# Substitutions in a minibinder against a PadR domain

The starting design was a 94-residue minibinder that laid two helices and their connecting loop against a transcription regulator PadR N-terminal domain-containing protein from unclassified Candidatus Micrarchaeota. Every structure and binding outcome here was computed, and none was measured.

Target: MVNSVAAKKGCCPKKHGAKFLSLFLIWRLARSPMHAYALMGEIRELAISPCKPSTIYVILDALEKRGLIRGRLRMHGKRARKTYATTSEGKALFKKIKKDKIKGLIREFIGALL

Starting design: SVEDMSPEEKKAERKRLTRKIRKGVEVLRELLFENVKDGDLSEKDVNELAKLYAKKALNALKKYAVSKKDVKEAKRIAKKAERRLKNTVKEAKQ

The predicted pose of the binder on its target:
Amino acid sequence: MVNSVAAKKGCCPKKHGAKFLSLFLIWRLARSPMHAYALMGEIRELAISPCKPSTIYVILDALEKRGLIRGRLRMHGKRARKTYATTSEGKALFKKIKKDKIKGLIREFIGALL
Amino acid sequence: SVEDMSPEEKKAERKRLTRKIRKGVEVLRELLFENVKDGDLSEKDVNELAKLYAKKALNALKKYAVSKKDVKEAKRIAKKAERRLKNTVKEAKQ
């Protein structure tokens, strides 16, 4: 049986799995904090097959509940925008995973991109 | 369905894909650079990954090619992407 990740809520069967997208988000938010709207734009521009916006928010919420990323409200003009950044725990998790698996993870990332 | 797309729609899609491919190059260059510097990827690994990305980029663009000119442009874009990804090895060793 192929150990492929089943489609997540609101994703097509051909879409990138939630596990991979979670690791991408941990890496990306460790490089610089971003609000969810900007993340959505970048994921769409990368065109990893259309995922519903709700899927990204579900993943962000799950990562935050696990302490791997942290959202903080910041004022931007008169509006509050939630900005996410990867925590020390999230960075440590990614570092542990990449030590043994980074080539394969990047190969999967390339498949998800195109 | 791709067969139902007009030549104009296919051209728009090729332009969209080209922007996507270039953004992917930017993200991948960062990943490759970091991991070559950290000793987690070899030059051979980077070359293999760059070739994989270029192959997928070419195939994605060819799906929307209308003419031989479009295929040649797709090959040019893919080869440029491959070269840019391979260059990360040299940059990480500086």

On binder helix 1, Val27, Leu28 and Leu31 covered a hydrophobic patch that included target Trp27, Leu46 and Phe109, while binder Glu30 and Glu34 paired with target Arg31. On helix 2, Leu49, Leu52 and Tyr53 gathered around target Ile110. Acidic binder residues in and near the loop met target Lys98 and Lys103.

Each variant was built on and compared with the reference, the best design up to that point.

## K20R

Binder Lys20 lay against target Leu46 and Ala47 and hydrogen-bonded to the backbones of Ala47 and Leu113. Once K20R was in the sequence, predicted affinity was higher, and this variant became the reference. Arginine kept only the Ala47 packing and Leu113 bond, while binder Tyr53 gained contact with target Leu113, so the benefit may have been indirect.

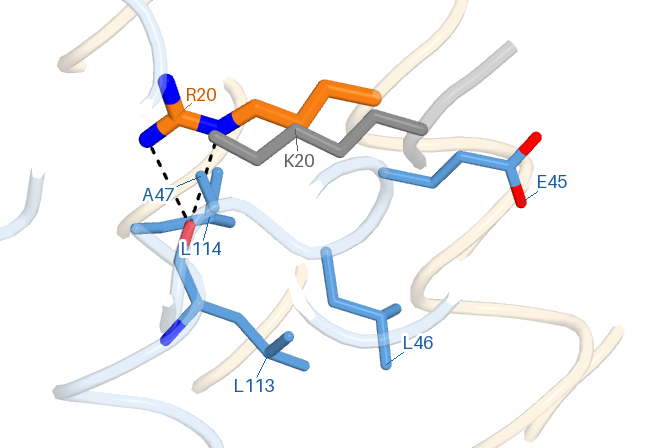
K20R, with the old side chain in gray, the new in orange, and target residues including Leu46, Ala47 and Leu113 in blue. Each close-up shows one of several predicted models, with close polar atoms joined by dashes; the text follows the consensus of the predictions, so the two can differ.

## I21W + E34I

Binder Ile21 grazed target Leu114, and binder Glu34 hydrogen-bonded to target Trp27 and paired with Arg31. With I21W + E34I engineered in, the binder was predicted to be a far looser partner. No reliable pose emerged, leaving lost polar contacts and added bulk as conjectures.

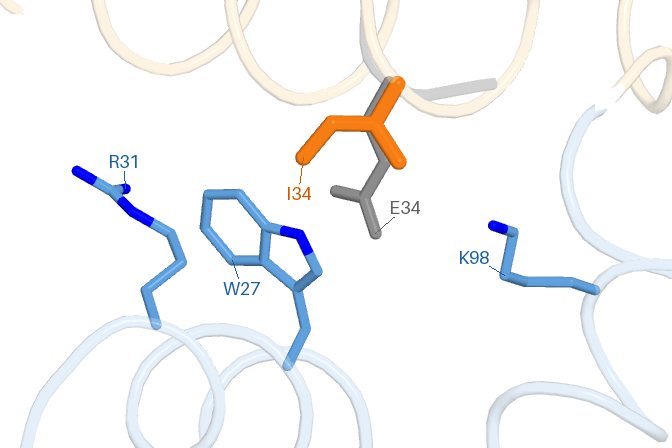
E34I beside target Trp27, Arg31 and Lys98.

## N35T

Binder Asn35 hydrogen-bonded to target Lys98 and touched Ile102. Modelled target engagement with N35T was comparable to that of the reference, which was retained. Threonine rested against both residues without the hydrogen bond, perhaps an even trade.

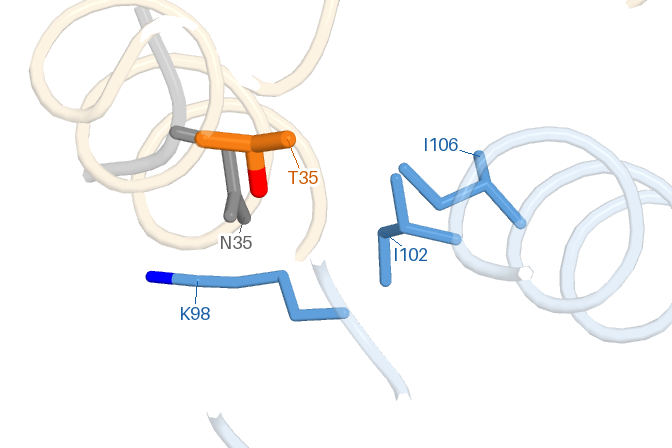
N35T among target Lys98, Ile102 and Ile106.

## R16F + E34A

Binder Arg16 brushed target Lys9 and Gly10, while binder Glu34 held target Trp27 and Arg31. For the binder carrying R16F + E34A, computed association was strongly disfavored relative to the reference. Neither new residue kept a stable contact, and binder Val27 lost target Trp27, suggesting a loosened helix 1.

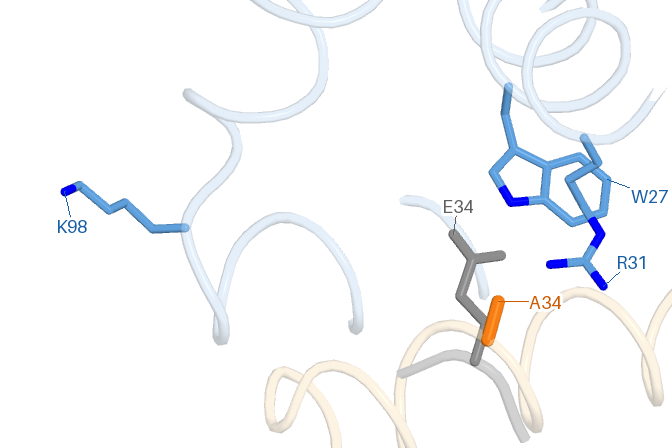
E34A with target Trp27, Arg31 and Lys98.

## L28M + E34K

Binder Leu28 sat against target Phe109, Ile110 and Leu113, and binder Glu34 engaged target Trp27 and Arg31. For this variant, predicted binding strength shrank sharply. Met28 exchanged target Leu113 for Ile106, and Lys34 found no lasting partner. A positive charge near target Arg31 was plausibly unfavorable, though methionine may have contributed.

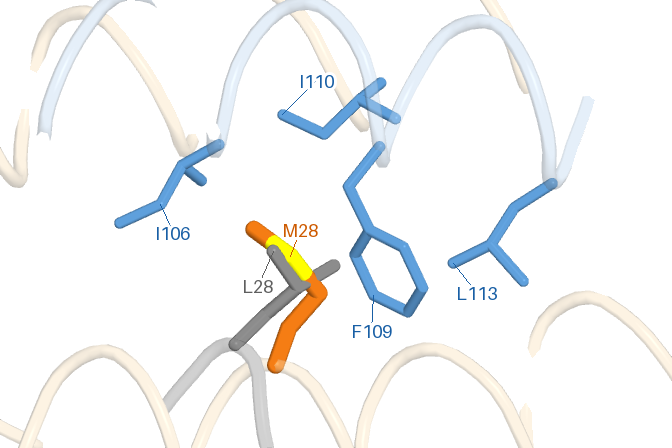
L28M among target Ile106, Phe109, Ile110 and Leu113.

## L31R + L52Q

Binder Leu31 contacted target Trp27 and Phe109, and binder Leu52 contacted target Arg107 and Ile110. The computed binding outlook for L31R + L52Q was strongly negative. The binder could not be placed with confidence. Polar replacements probably weakened hydrophobic packing, but their separate effects were unknown.

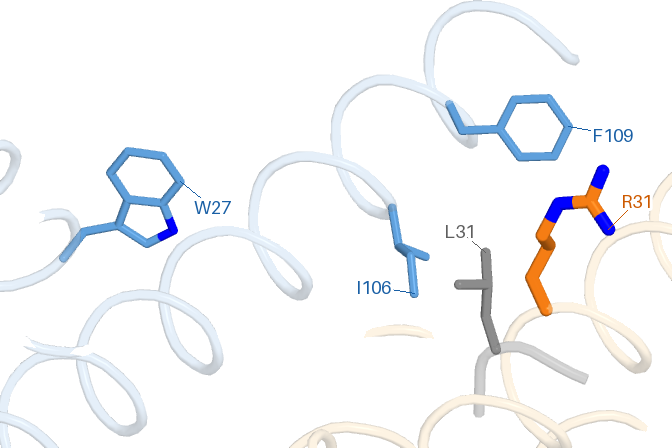
L31R beside target Trp27, Ile106 and Phe109.

## Y53E

Binder Tyr53 covered target Ile110, Leu113 and Leu114. With Y53E in place, expected affinity was about unchanged, and the reference stood. Glutamate kept only Ile110, but new hydrogen bonds from binder Lys56 to the target backbone may have compensated.

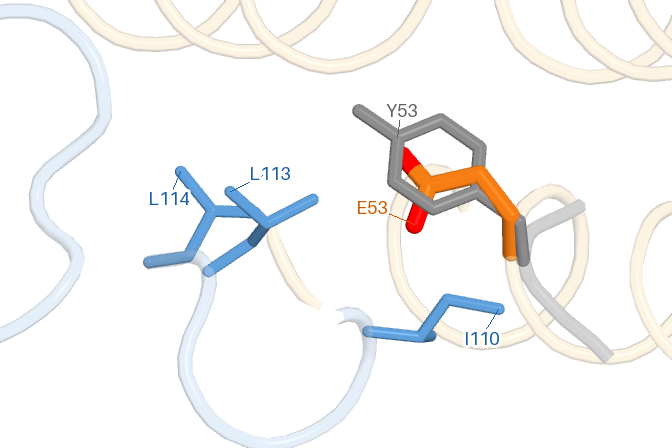
Y53E with target Ile110, Leu113 and Leu114.

## R16E

Binder Arg16 lay just within reach of target Lys9 and Gly10. Introducing R16E made the binder a looser partner in the prediction. Glutamate made no persistent contact, and binder Lys23 gained a salt bridge to target Glu45. These contacts did not explain the decline.

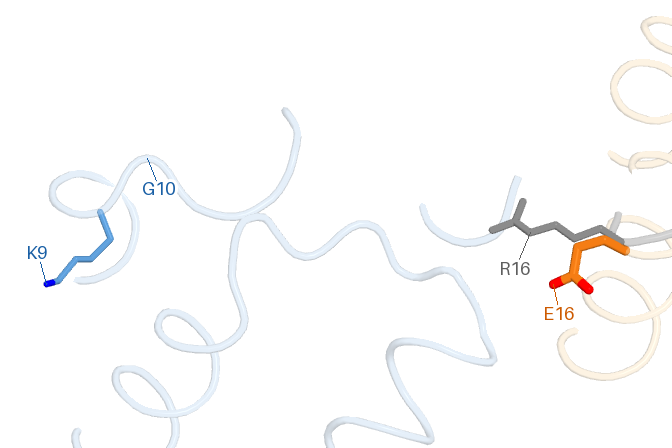
R16E near target Lys9 and Gly10.

## G24Q + N35K

Binder Gly24 scarcely reached target Leu46 and Leu113, while binder Asn35 met target Lys98 and Ile102. Together the substitutions improved modelled engagement, and both joined Arg20 in the reference.

Gln24 hydrogen-bonded to the backbone of target Leu46 and lay against Leu113 and Leu114. Lys35 bonded to the backbone of target Phe94 and packed against Phe94 and Ile102. Longer side chains with polar tips can supply both packing and hydrogen bonds, which apparently outweighed the lost salt bridges to target Lys98. Neither substitution was tested alone.

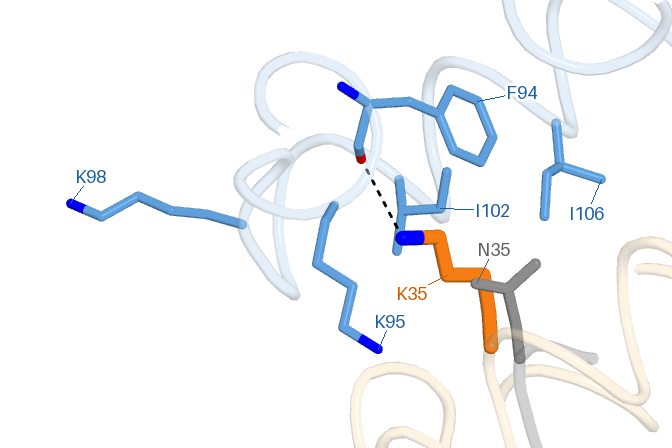
N35K among target Phe94, Lys98 and Ile102.

## L17F

Binder Leu17 made only glancing contact with target Leu114. With L17F, predicted association was on par with the reference, so leucine stayed. Binder Phe17 and Arg20 both settled against target Leu114, possibly offset by binder Lys23 losing its salt bridge to target Glu45.

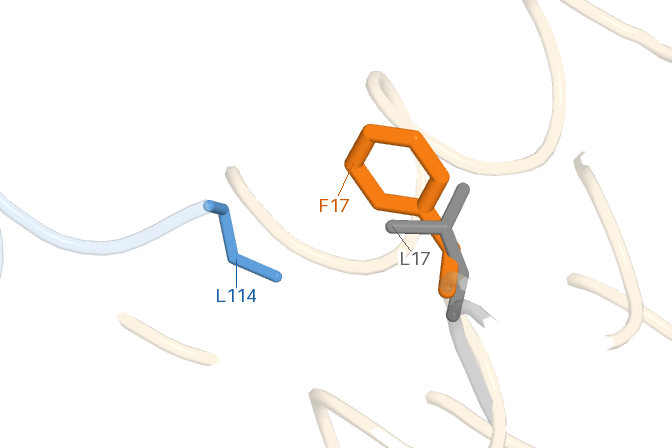
L17F beside target Leu114.

## Q24E + L32R

Binder Gln24 bonded to the backbone of target Leu46 and touched Leu113 and Leu114, while binder Leu32 rested on target Ile106. Computed binding strength fell steeply for this variant. Glu24 kept the packing but lost the bond, consistent with a carboxylate being unable to donate to a backbone carbonyl. Arg32 only skimmed target Ile106. Either loss could have mattered.

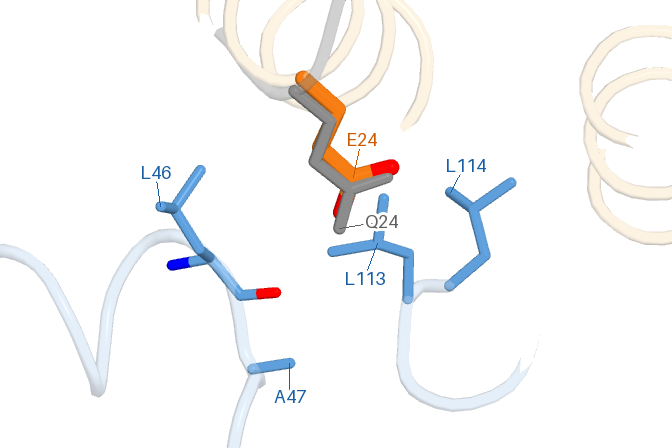
Q24E with target Leu46, Ala47, Leu113 and Leu114.

## E34V + K35F

Binder Glu34 hydrogen-bonded to target Trp27, and binder Lys35 met target Phe94 and Ile102. The predicted outlook for E34V + K35F was far worse than for the reference. Val34 had no steady partner, and Phe35 added target Ile106 but lost the Phe94 backbone bond. Extra hydrophobic contact seemingly could not replace the hydrogen bonds.

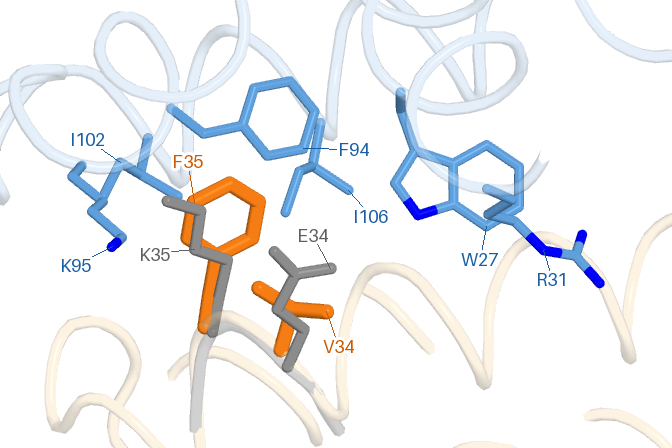
E34V + K35F with target Trp27, Arg31, Phe94 and Ile102.

## D40W + L41A

In the binder loop, Asp40 lightly touched target Ile97, Lys99 and Ile102, while Leu41 leaned on target Ile102 and Lys103. Once both substitutions were present, predicted affinity was lower. Trp40 reached target Lys99, but Ala41 held no contact, suggesting that the added ring did not make up for the missing leucine.

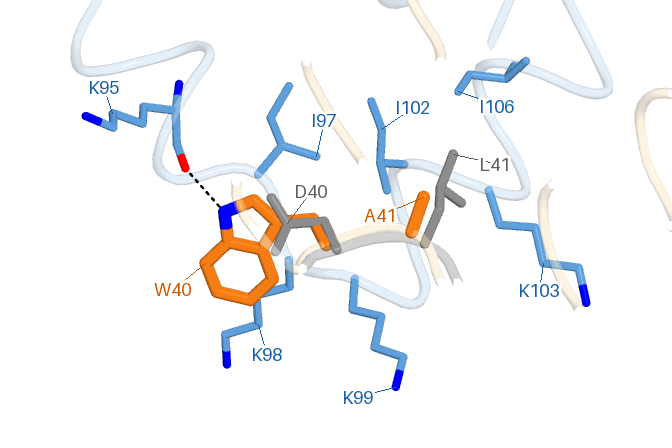
D40W + L41A beside target Lys99, Ile102 and Lys103.

## L32Y + Y53F

Binder Leu32 touched target Ile106, and binder Tyr53 touched target Ile110 and Leu114. With L32Y + Y53F built in, the binder was modelled as an essentially unchanged partner, and neither was kept. Both rings preserved those contacts, suggesting that nonpolar surface sufficed.

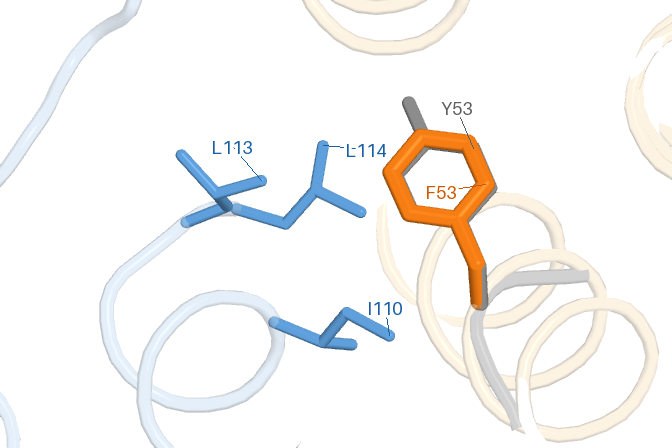
Y53F with target Ile110, Leu113 and Leu114.

## E30D + A57Q

Binder Glu30 lay against target Trp27 and paired with Arg31, while binder Ala57 grazed target Leu114. Predicted engagement improved with E30D + A57Q, and this variant became the reference. Asp30 kept both interactions and added packing against target Arg31, while Gln57 remained marginal. Binder Lys56 also gained packing and a backbone bond with target Leu113, although several Leu114 contacts disappeared. The shorter acid may have fitted better, but its contribution was not isolated.

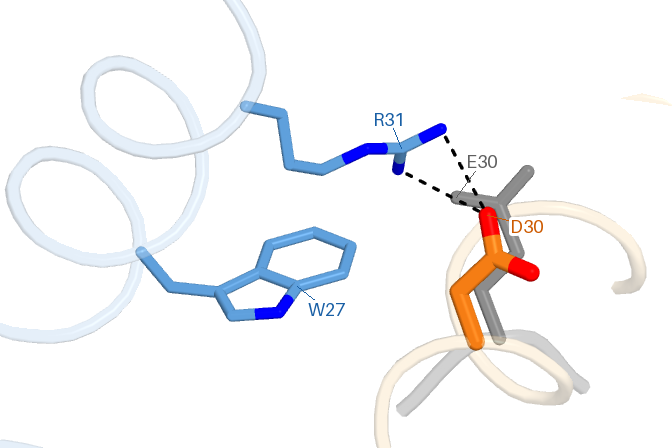
E30D beside target Trp27 and Arg31.

## K35F

Binder Lys35 now bonded to the backbones of target Phe94 and Ile97 and packed against Phe94 and Ile102. For the binder carrying K35F, computed association was disfavored, and lysine stayed. The ring kept the packing and added target Ile106, but could not donate hydrogen bonds, the likely reason for the decline.

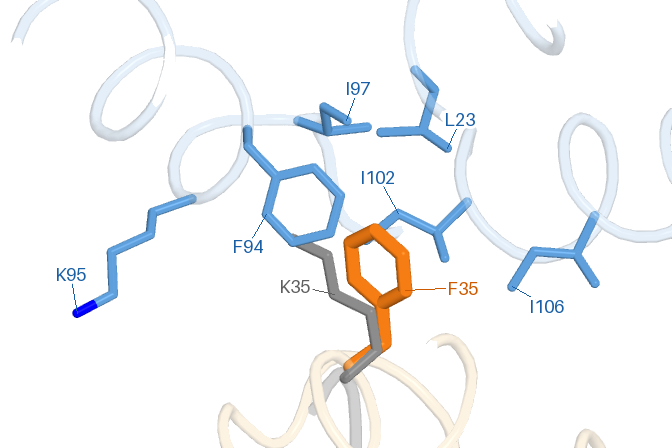
K35F among target Phe94, Ile97, Ile102 and Ile106.

## The final design

The best design carried K20R + G24Q + E30D + N35K + A57Q. It was predicted to bind far better than the start, with a confidently modelled interface.

Final design: SVEDMSPEEKKAERKRLTRRIRKQVEVLRDLLFEKVKDGDLSEKDVNELAKLYAKKQLNALKKYAVSKKDVKEAKRIAKKAERRLKNTVKEAKQ

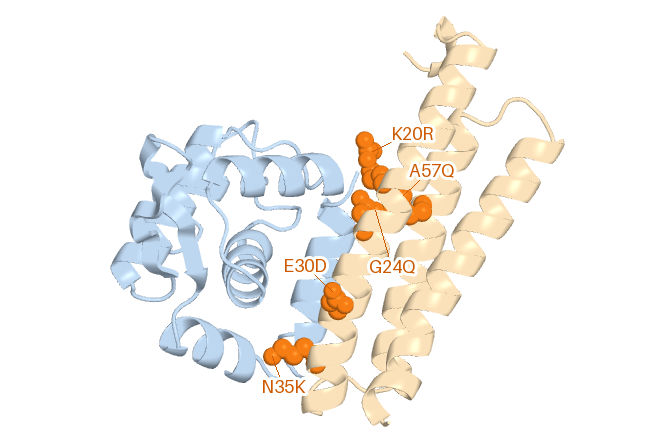
The final complex, with the target in pale blue, the binder in pale orange, and side chains that differ from the start as orange spheres.

## What this target wants from a binder

The predictions favored a hydrophobic core, with binder Val27, Leu28 and Leu31 around target Trp27 and Phe109, binder Leu41 on target Ile102, and binder Leu49 and Leu52 on target Ile110.

Around that core, they favored hydrogen-bond donors long enough to reach the target backbone, as binder Gln24, Lys35 and Lys56 did, and arginine over lysine at binder position 20. Acids suited binder position 30 opposite target Arg31, position 34 beside target Trp27, and positions 45 and 48 opposite target Lys103, although the last two were never varied.

The predictions argued against replacing binder Glu34: every such variant fared far worse, though each carried a second substitution. Phenylalanine at binder position 35 and glutamate at 16 were disfavored on their own, as were pairs that put charge at 24, 31 or 32 or shortened Leu41. Adding an aromatic ring at binder position 17 or 32 brought no predicted gain.